Student: What surface does the binder cover on this target, a COQ10 START domain protein from Mucorales?

Tutor: A largely hydrophobic one, where helices, strands and loops contribute many aromatic side chains. Every structure and outcome here is a computed prediction, with no binding measurements behind it.

Student: The target sequence is: MLHLRRPVNHTSGQTRCFFSLGNALRNASIKKYNEQKVLNFTPQQVYNVVANVDEYHRFLPFCTHSKVYSSKPMNQYKVMQAELGIGFNLFKEKYISTVTCQPTEMVKAVSMDATLFKELVTIWRFKPKAQGQQCEVDFHISFEFASPLHAQASNVFFDQVSKMMMKAFIDQCHHVYH

The starting binder, a 67-residue minibinder with three helices, is: DELRELVSGWSMKEKRSFFAAMLILFPAEGLFQYVVDVAEGSEERRREFTEEQISAIEYLEDALFNN

Here is the predicted structure of the unmutated complex.
Amino acid sequence: MLHLRRPVNHTSGQTRCFFSLGNALRNASIKKYNEQKVLNFTPQQVYNVVANVDEYHRFLPFCTHSKVYSSKPMNQYKVMQAELGIGFNLFKEKYISTVTCQPTEMVKAVSMDATLFKELVTIWRFKPKAQGQQCEVDFHISFEFASPLHAQASNVFFDQVSKMMMKAFIDQCHHVYH
Amino acid sequence: DELRELVSGWSMKEKRSFFAAMLILFPAEGLFQYVVDVAEGSEERRREFTEEQISAIEYLEDALFNN
Repeated sequence: MLHLRRPVNHTSGQTRCFFSLGNALRNASIKKYNEQKVLNFTPQQVYNVVANVDEYHRFLPFCTHSKVYSSKPMNQYKVMQAELGIGFNLFKEKYISTVTCQPTEMVKAVSMDATLFKELVTIWRFKPKAQGQQCEVDFHISFEFASPLHAQASNVFFDQVSKMMMKAFIDQCHHVYH
Repeated sequence: DELRELVSGWSMKEKRSFFAAMLILFPAEGLFQYVVDVAEGSEERRREFTEEQISAIEYLEDALFNN
């Protein structure tokens, strides 16, 4: 749901994201987000897509560059270092991500940058469902902004986007039925 | 609008770091759906997601950099 990203996703087992937003922020510059869905693919299939960081620039929005430049197996895990580029029009920036892969179970990425943001953590978890014919995917993101003003602005931005999409839907309904 | 007013006094460094943050964070909602679409082989749904993301980011770009 497009509105699931409203800035209140600090929920621990609850899915509401509205009146507690201001209280949840409490001058904190951290934004957290969680999403879960069951896919008709095996955990191995979904894991393979998410772990293939070299291909991110081919399908992730605004990702202009992705390259794994270090990969080291460590017992039951693989740890990669990747350079990720993001951009839109003439704007371009790069950052480094440390990616820990636990085959078929987890992909975790941790990024830190002194100028763009303080910390970005993403965690993908894959659990078998329907005797392994399906995959329950849990996606978690935790993002610490460079300043509290950025966190506030993000809430305003997401709210404005929600309004734009609602207006577009209403306009389409009016067009179709009148 | 409220966003434009909120960011109008920011330095270029603040605007750039915020834009970078939104290019990373905003697509996260759609990243989940994109993985679903790739797994299902649906190029059409992938295109629709990208166009919606582009429109929102165009608005943000204008609000931050075209004062």

Swaps are always in the binder, and each variant is compared with the reference, the best design so far. Take F18V+E58D. Binder Phe18, in helix 2, lies against target His150, Ala153 and Ser154, and Glu58, in helix 3, against target Phe88. Is the variant predicted to bind tighter or looser?

Tutor: Far looser. The model cannot place the binder with confidence, so the new contacts are unknown. Both side chains shrink, and valine probably cannot cover the patch a phenyl ring does.

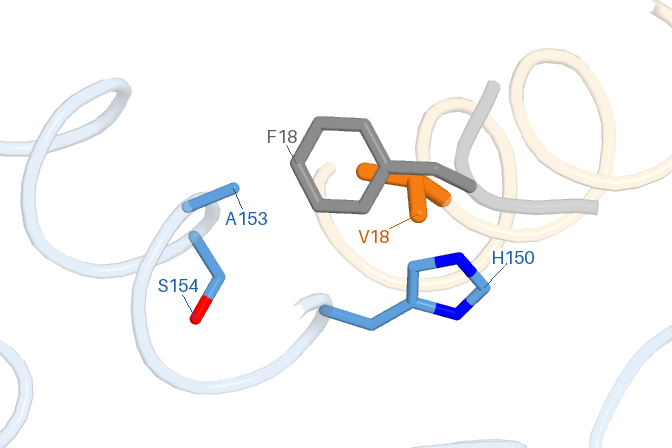
F18V laid onto the earlier design's pose near target His150, Ala153 and Ser154, with the old side chain gray, the new one orange and target residues blue. The close-ups each come from a single predicted structure, whose polar contacts are dashed; only those that persist from model to model count as bonds in the text.

Student: Binder Leu23, in helix 2, nestles among target Phe62, Gly87, Phe88 and Phe91, while Glu61, in helix 3, touches Phe88 and hydrogen-bonds to Asn89. With L23P+E61F, is predicted binding tightened or loosened?

Tutor: Greatly loosened, by the look of it. Pro23 only grazes target Phe62, binder Phe61 meets target Phe91, and the binder shifts. Proline lacks a backbone NH and may distort the helix.

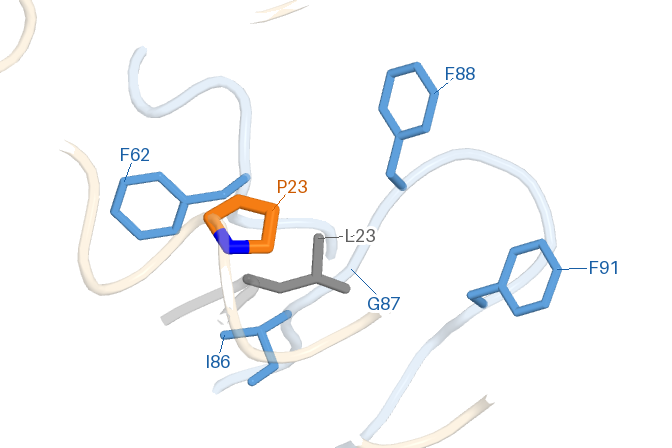
L23P beside target Phe62, Phe88 and Phe91.

Student: Suppose S17F+F18T were present, changing Ser17, which touches target Leu116, and the binder's Phe18. Would you expect a poorer binder?

Tutor: Yes, a much poorer one, again with no reliable placement. Losing that ring is the common thread with the first variant, though a bulky Phe17 could also crowd the site.

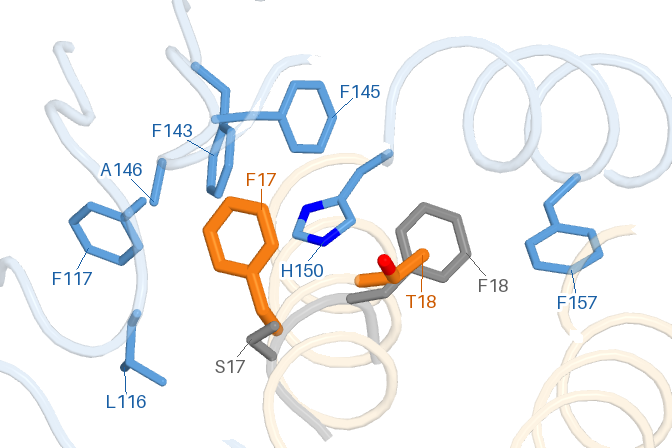
S17F+F18T near target Leu116, Phe117 and His150.

Student: Next is A20K+E61Y. Ala20, in helix 2, touches target Phe91 and Leu116, and Glu61 has its hydrogen bond to Asn89. Tighter or looser in the model?

Tutor: Tighter, so this becomes the reference. Lys20 keeps alanine's contacts, forms salt bridges with target Glu93 and Asp113, and hydrogen-bonds to the Lys94 backbone. Tyr61 rests on target Phe88 and Asn89. Lysine plausibly fits because its carbon chain crosses hydrophobic surface and delivers a positive charge to the acids.

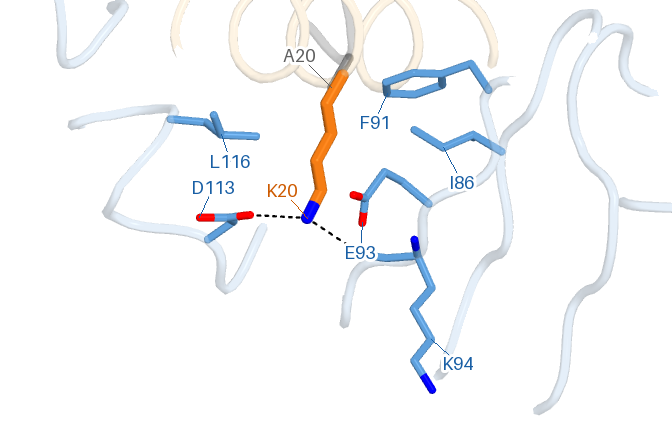
A20K with target Phe91, Glu93, Lys94 and Asp113.

Student: In helix 2, Phe19 contacts target Phe88 and Phe91. Glu29 lies against target Cys17, Phe18 and Leu21, hydrogen-bonding to that phenylalanine's backbone. Does F19L+E29I tighten or loosen predicted binding?

Tutor: It appears to tighten it, and both swaps join the reference. Leu19 retains only target Phe91, while Ile29 meets target Gln14, Cys17, Phe18 and Ile141. Removing a charge from greasy surroundings may help, but the swaps' effects cannot be separated.

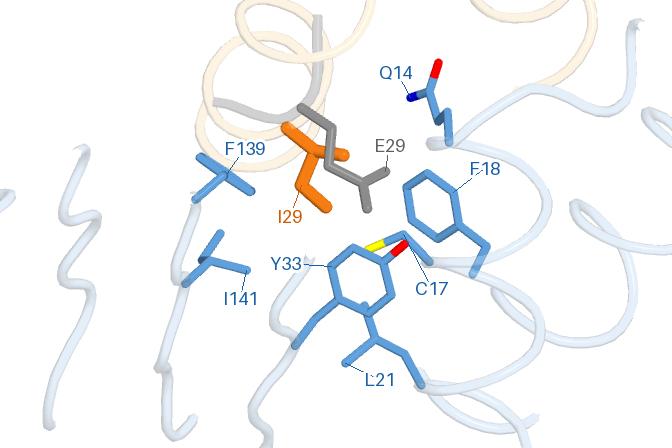
E29I among target Gln14, Cys17, Phe18 and Ile141.

Student: Suppose we have L19A+I57L. Leu19 touches target Phe91, and Ile57, in helix 3, touches Phe62 and Phe88. Is a poorer binder expected?

Tutor: Yes, a far poorer one. Leu57 keeps the same partners, but Ala19 has no lasting contact, and binder Arg16 and Lys20 also leave target Phe91. Alanine may be too small to support that cluster.

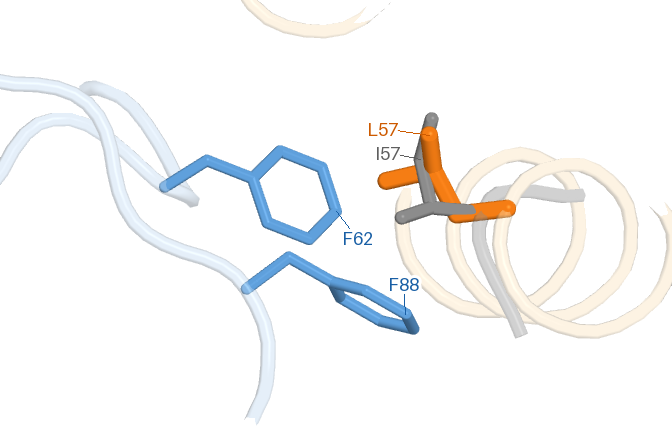
I57L against target Phe62 and Phe88.

Student: E48R+L60V changes helix 3, where Glu48 has no stable partner and the binder's Leu60 rests on target Phe157. Is the prediction tighter or looser?

Tutor: Looser. Arg48 just brushes target Phe169 and Gln172, and Val60 still reaches Phe157. The contacts explain little, although valine is shorter than leucine and less suited to a helix.

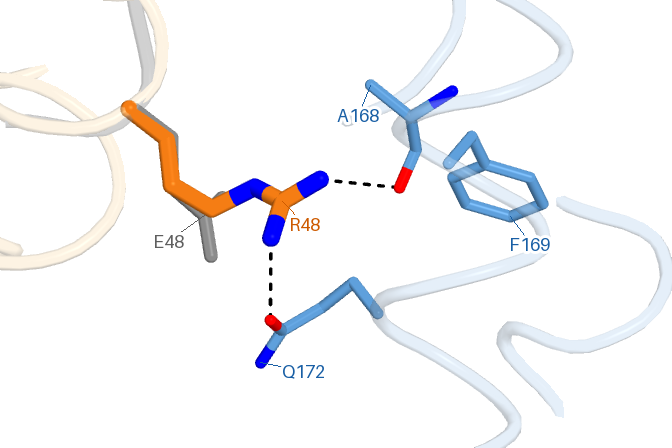
E48R near target Ala168, Phe169 and Gln172.

Student: Ile24, in helix 2, contacts target Tyr95 and Phe117, and Glu52, in helix 3, contacts Met165. With I24V+E52M, is modelled binding tightened or loosened?

Tutor: Seemingly neither, so the reference stands. Both new residues keep those partners, suggesting that position 24 can spare a methyl group and position 52 its charge.

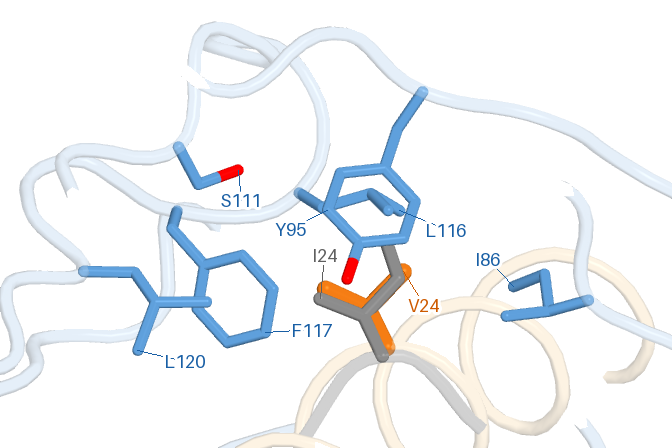
I24V beside target Tyr95 and Phe117.

Student: Suppose L31P+L60A were present. Leu31, in helix 2, sits among target Tyr56, Phe59, Leu60 and Trp124, and the binder's own Leu60 is on target Phe157. Would the model show a poorer binder?

Tutor: Yes, much poorer. Pro31 loses target Phe59, while Ala60 still touches Phe157. Proline probably strains the long helix, and the smaller side chain at 60 may add to the cost.

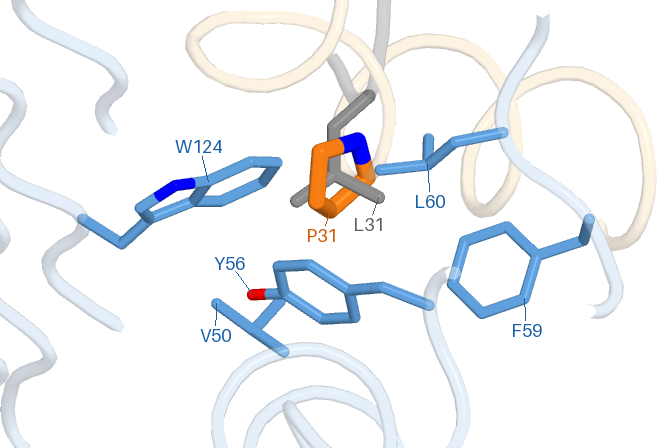
L31P among target Tyr56, Phe59, Leu60 and Trp124.

Student: E48N+Y59H alters the unpartnered Glu48 and Tyr59, which lies on target Phe157, Gln160 and Met164. Tighter or looser, as predicted?

Tutor: Neither; expected affinity matches the reference. Asn48 also finds no partner. His59 keeps target Phe157 and Met164 and hydrogen-bonds to Gln160, so a smaller, polar ring seems adequate.

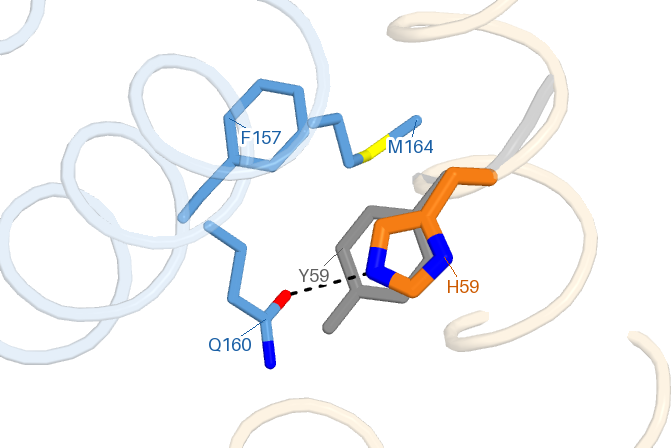
Y59H with target Phe157, Gln160 and Met164.

Student: With L31W+E52D, replacing Leu31 in its largely aromatic pocket and Glu52 on target Met165, is predicted binding tightened or loosened?

Tutor: Apparently neither. Trp31 keeps leucine's partners and hydrogen-bonds to target Tyr56, while Asp52 adds a salt bridge to target Arg6. The pocket seems to have room, but extra polar contacts bring no clear gain.

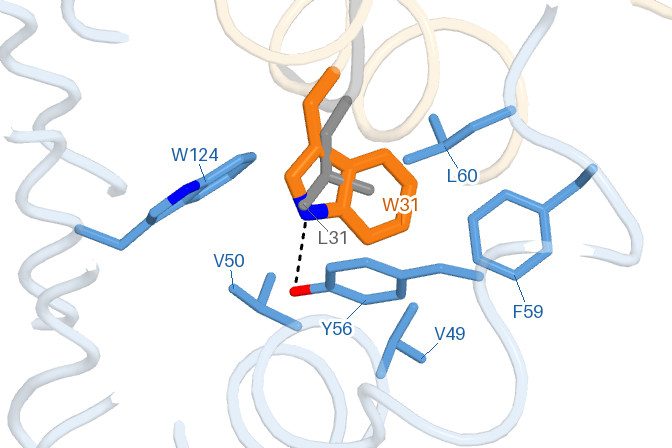
L31W among target Tyr56, Phe59, Leu60 and Trp124.

Student: In helix 2, Phe26 contacts target Phe18 and Phe157, and Pro27 skims target Leu60 and Pro61. Suppose F26N+P27H were present. Would you expect a poorer binder?

Tutor: No, about as good as before. Asn26 touches target Phe62 instead. His27 reaches target Leu60, Cys63, Ile86 and Tyr95, hydrogen-bonding to the tyrosine. A gain at 27 might offset the lost ring at 26.

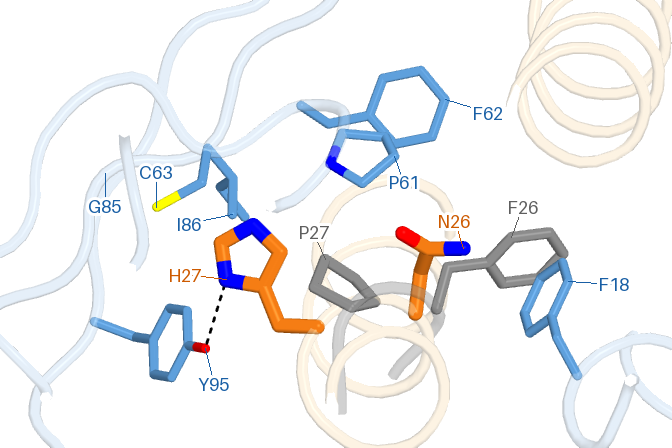
F26N+P27H near target Phe18, Phe62, Cys63, Ile86 and Tyr95.

Student: Now V7I+E14M. Val7, in helix 1, grazes target Ala153. Glu14, in helix 2, touches target Leu149 and has a backbone hydrogen bond to His150. Is modelled binding tighter or looser?

Tutor: Neither; it matches the reference. Ile7 remains peripheral. Met14 lies against target His150 and keeps the hydrogen bond, which needs no particular side chain.

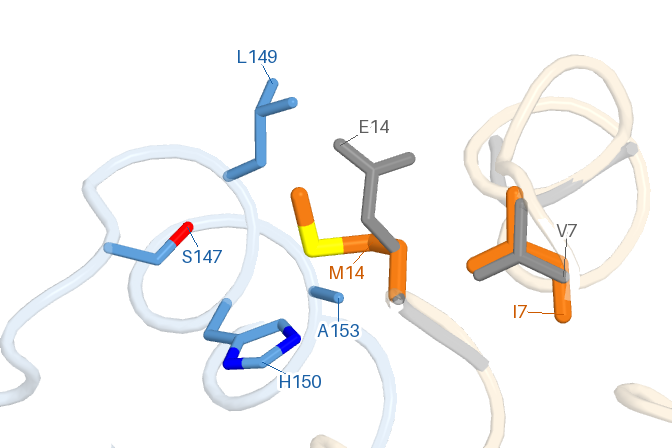
V7I+E14M near target Leu149, His150 and Ala153.

Student: Leu23 currently touches target Phe62, Ile86, Gly87, Phe88 and Phe91, and Val35, further along helix 2, touches Trp124. Does L23F+V35I tighten or loosen predicted binding?

Tutor: It looks loosened. Phe23 keeps the same neighbours and Ile35 adds target Val49, but binder Lys20 loses target Phe91. Crowding by the rigid ring is possible, though the contacts do not settle it.

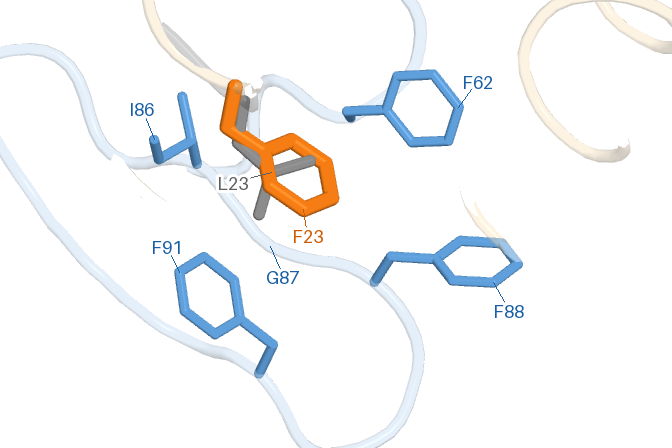
L23F among target Phe62, Ile86, Phe88 and Phe91.

Student: Suppose P27I+T50A were present. Pro27 only skims target Leu60 and Pro61, and Thr50, in helix 3, rests on that same Pro61. Is a poorer binder predicted?

Tutor: No, a better one, which becomes the reference. Ile27 fits against target Leu60, Cys63 and Ile86, while Ala50 hardly reaches Pro61. Isoleucine probably fills a hydrophobic space and relieves the helix of a proline, though its share is not isolated.

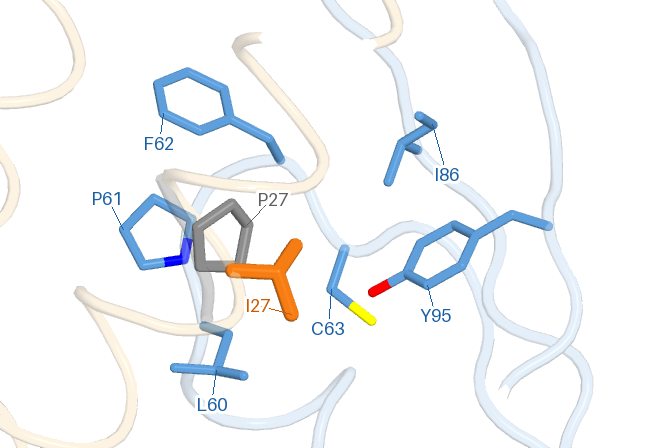
P27I beside target Leu60, Cys63 and Ile86.

Student: In this reference, Leu23 contacts target Phe62, Ile86 and Phe91, and Ala28 brushes target Thr122, Phe139 and Ile141. Is L23M+A28H computed to be tighter or looser?

Tutor: Neither; it is level with the reference. Met23 adds target Gly87 and Phe88, and His28 hydrogen-bonds to target Ser111 and Thr122. Binder Phe26 loses target Phe62 and Phe158, which may cancel those gains.

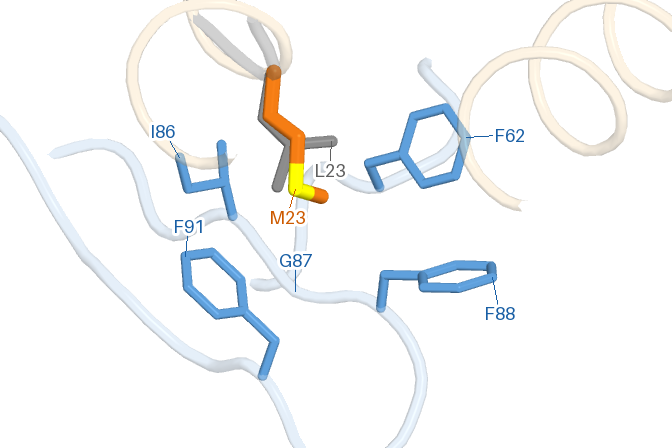
L23M among target Phe62, Ile86, Gly87, Phe88 and Phe91.

Student: Glu2, in helix 1, touches target Val156, and the binder's Phe18 still covers target His150, Ala153 and Ser154. With E2Q+F18K, is predicted binding tightened or loosened?

Tutor: Sharply loosened, it seems. Gln2 grazes target Gln160, Lys18 moves to target Phe157, and the binder's N-terminal contacts rearrange. Unlike Lys20, this lysine finds no acidic partner, and it probably cannot replace the ring's packing.

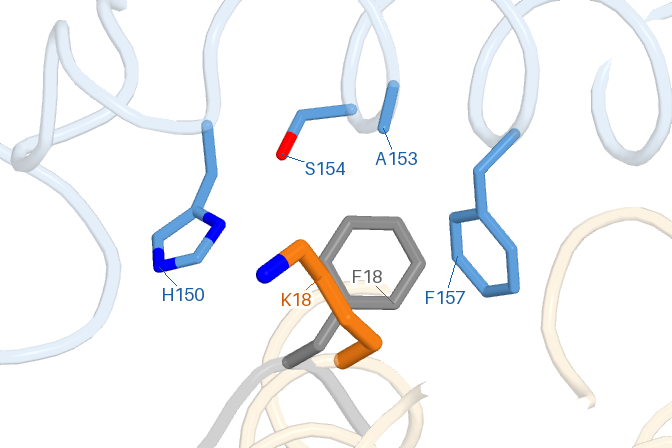
F18K near target His150, Ala153, Ser154 and Phe157.

Student: Suppose L23M+Y61E were present, changing Leu23 in its pocket and Tyr61 on target Phe88. Would you expect a poorer binder?

Tutor: No, about as good as before. Met23 again adds target Gly87 and Phe88, and Glu61 regains its hydrogen bond to Asn89. Tyrosine looks dispensable, hinting that Lys20 supplied the earlier gain from A20K+E61Y.

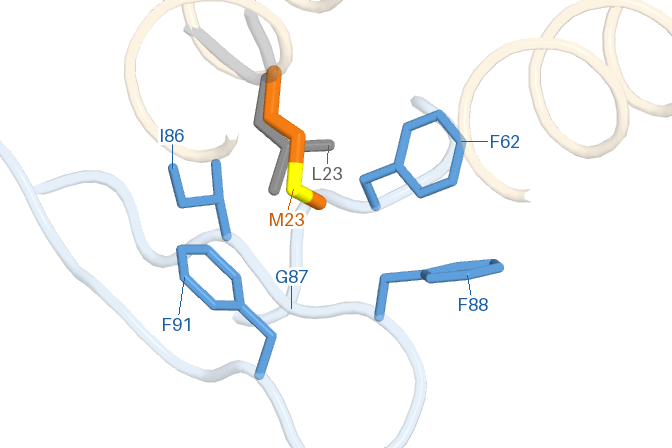
L23M with target Phe62, Ile86, Phe88 and Phe91.

Student: Which design comes out best overall?

Tutor: The one carrying A20K+E61Y, F19L+E29I and P27I+T50A. It is predicted to bind far better than the starting design, with a confidently modelled interface.

Its sequence is: DELRELVSGWSMKEKRSFLKAMLILFIAIGLFQYVVDVAEGSEERRREFAEEQISAIEYLYDALFNN

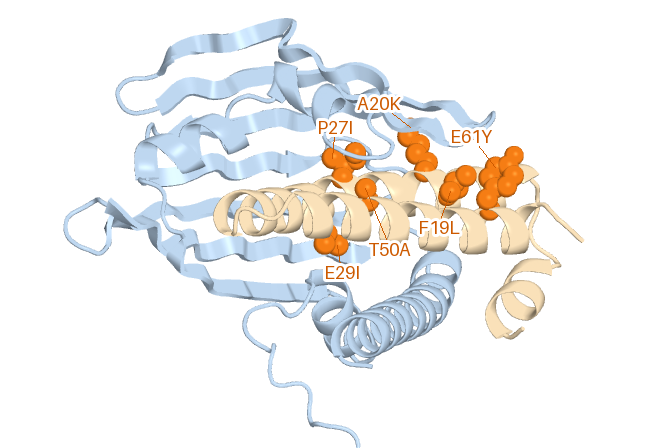
The whole final complex, with the target pale blue, the binder pale orange and side chains that differ from the start as orange spheres.

Student: What does this target want from a binder?

Tutor: The predictions favor a long hydrophobic helix 2, flanked by binder Leu3, Leu6 and Trp10 near target Ala153 and Val156, and by Ile57 and Leu60 on target Phe88 and Phe157. On helix 2, they favor phenylalanine at 18, leucine at 19, leucine or methionine at 23, isoleucine at 27 and 29, and leucine or tryptophan at 31. The charge they most clearly favor is binder Lys20, reaching target Glu93 and Asp113. Binder positions 7, 14, 52, 59 and 61 tolerate the alternatives seen here.

Since the swaps come in pairs, individual preferences remain inferences. The predictions argue against replacing the binder's Phe18, putting proline at 23 or 31, shrinking Leu19 or Leu60, and combining Phe23 with Ile35. Extra hydrogen bonds often leave predicted affinity unchanged, so the hydrophobic fit looks like the thing to protect.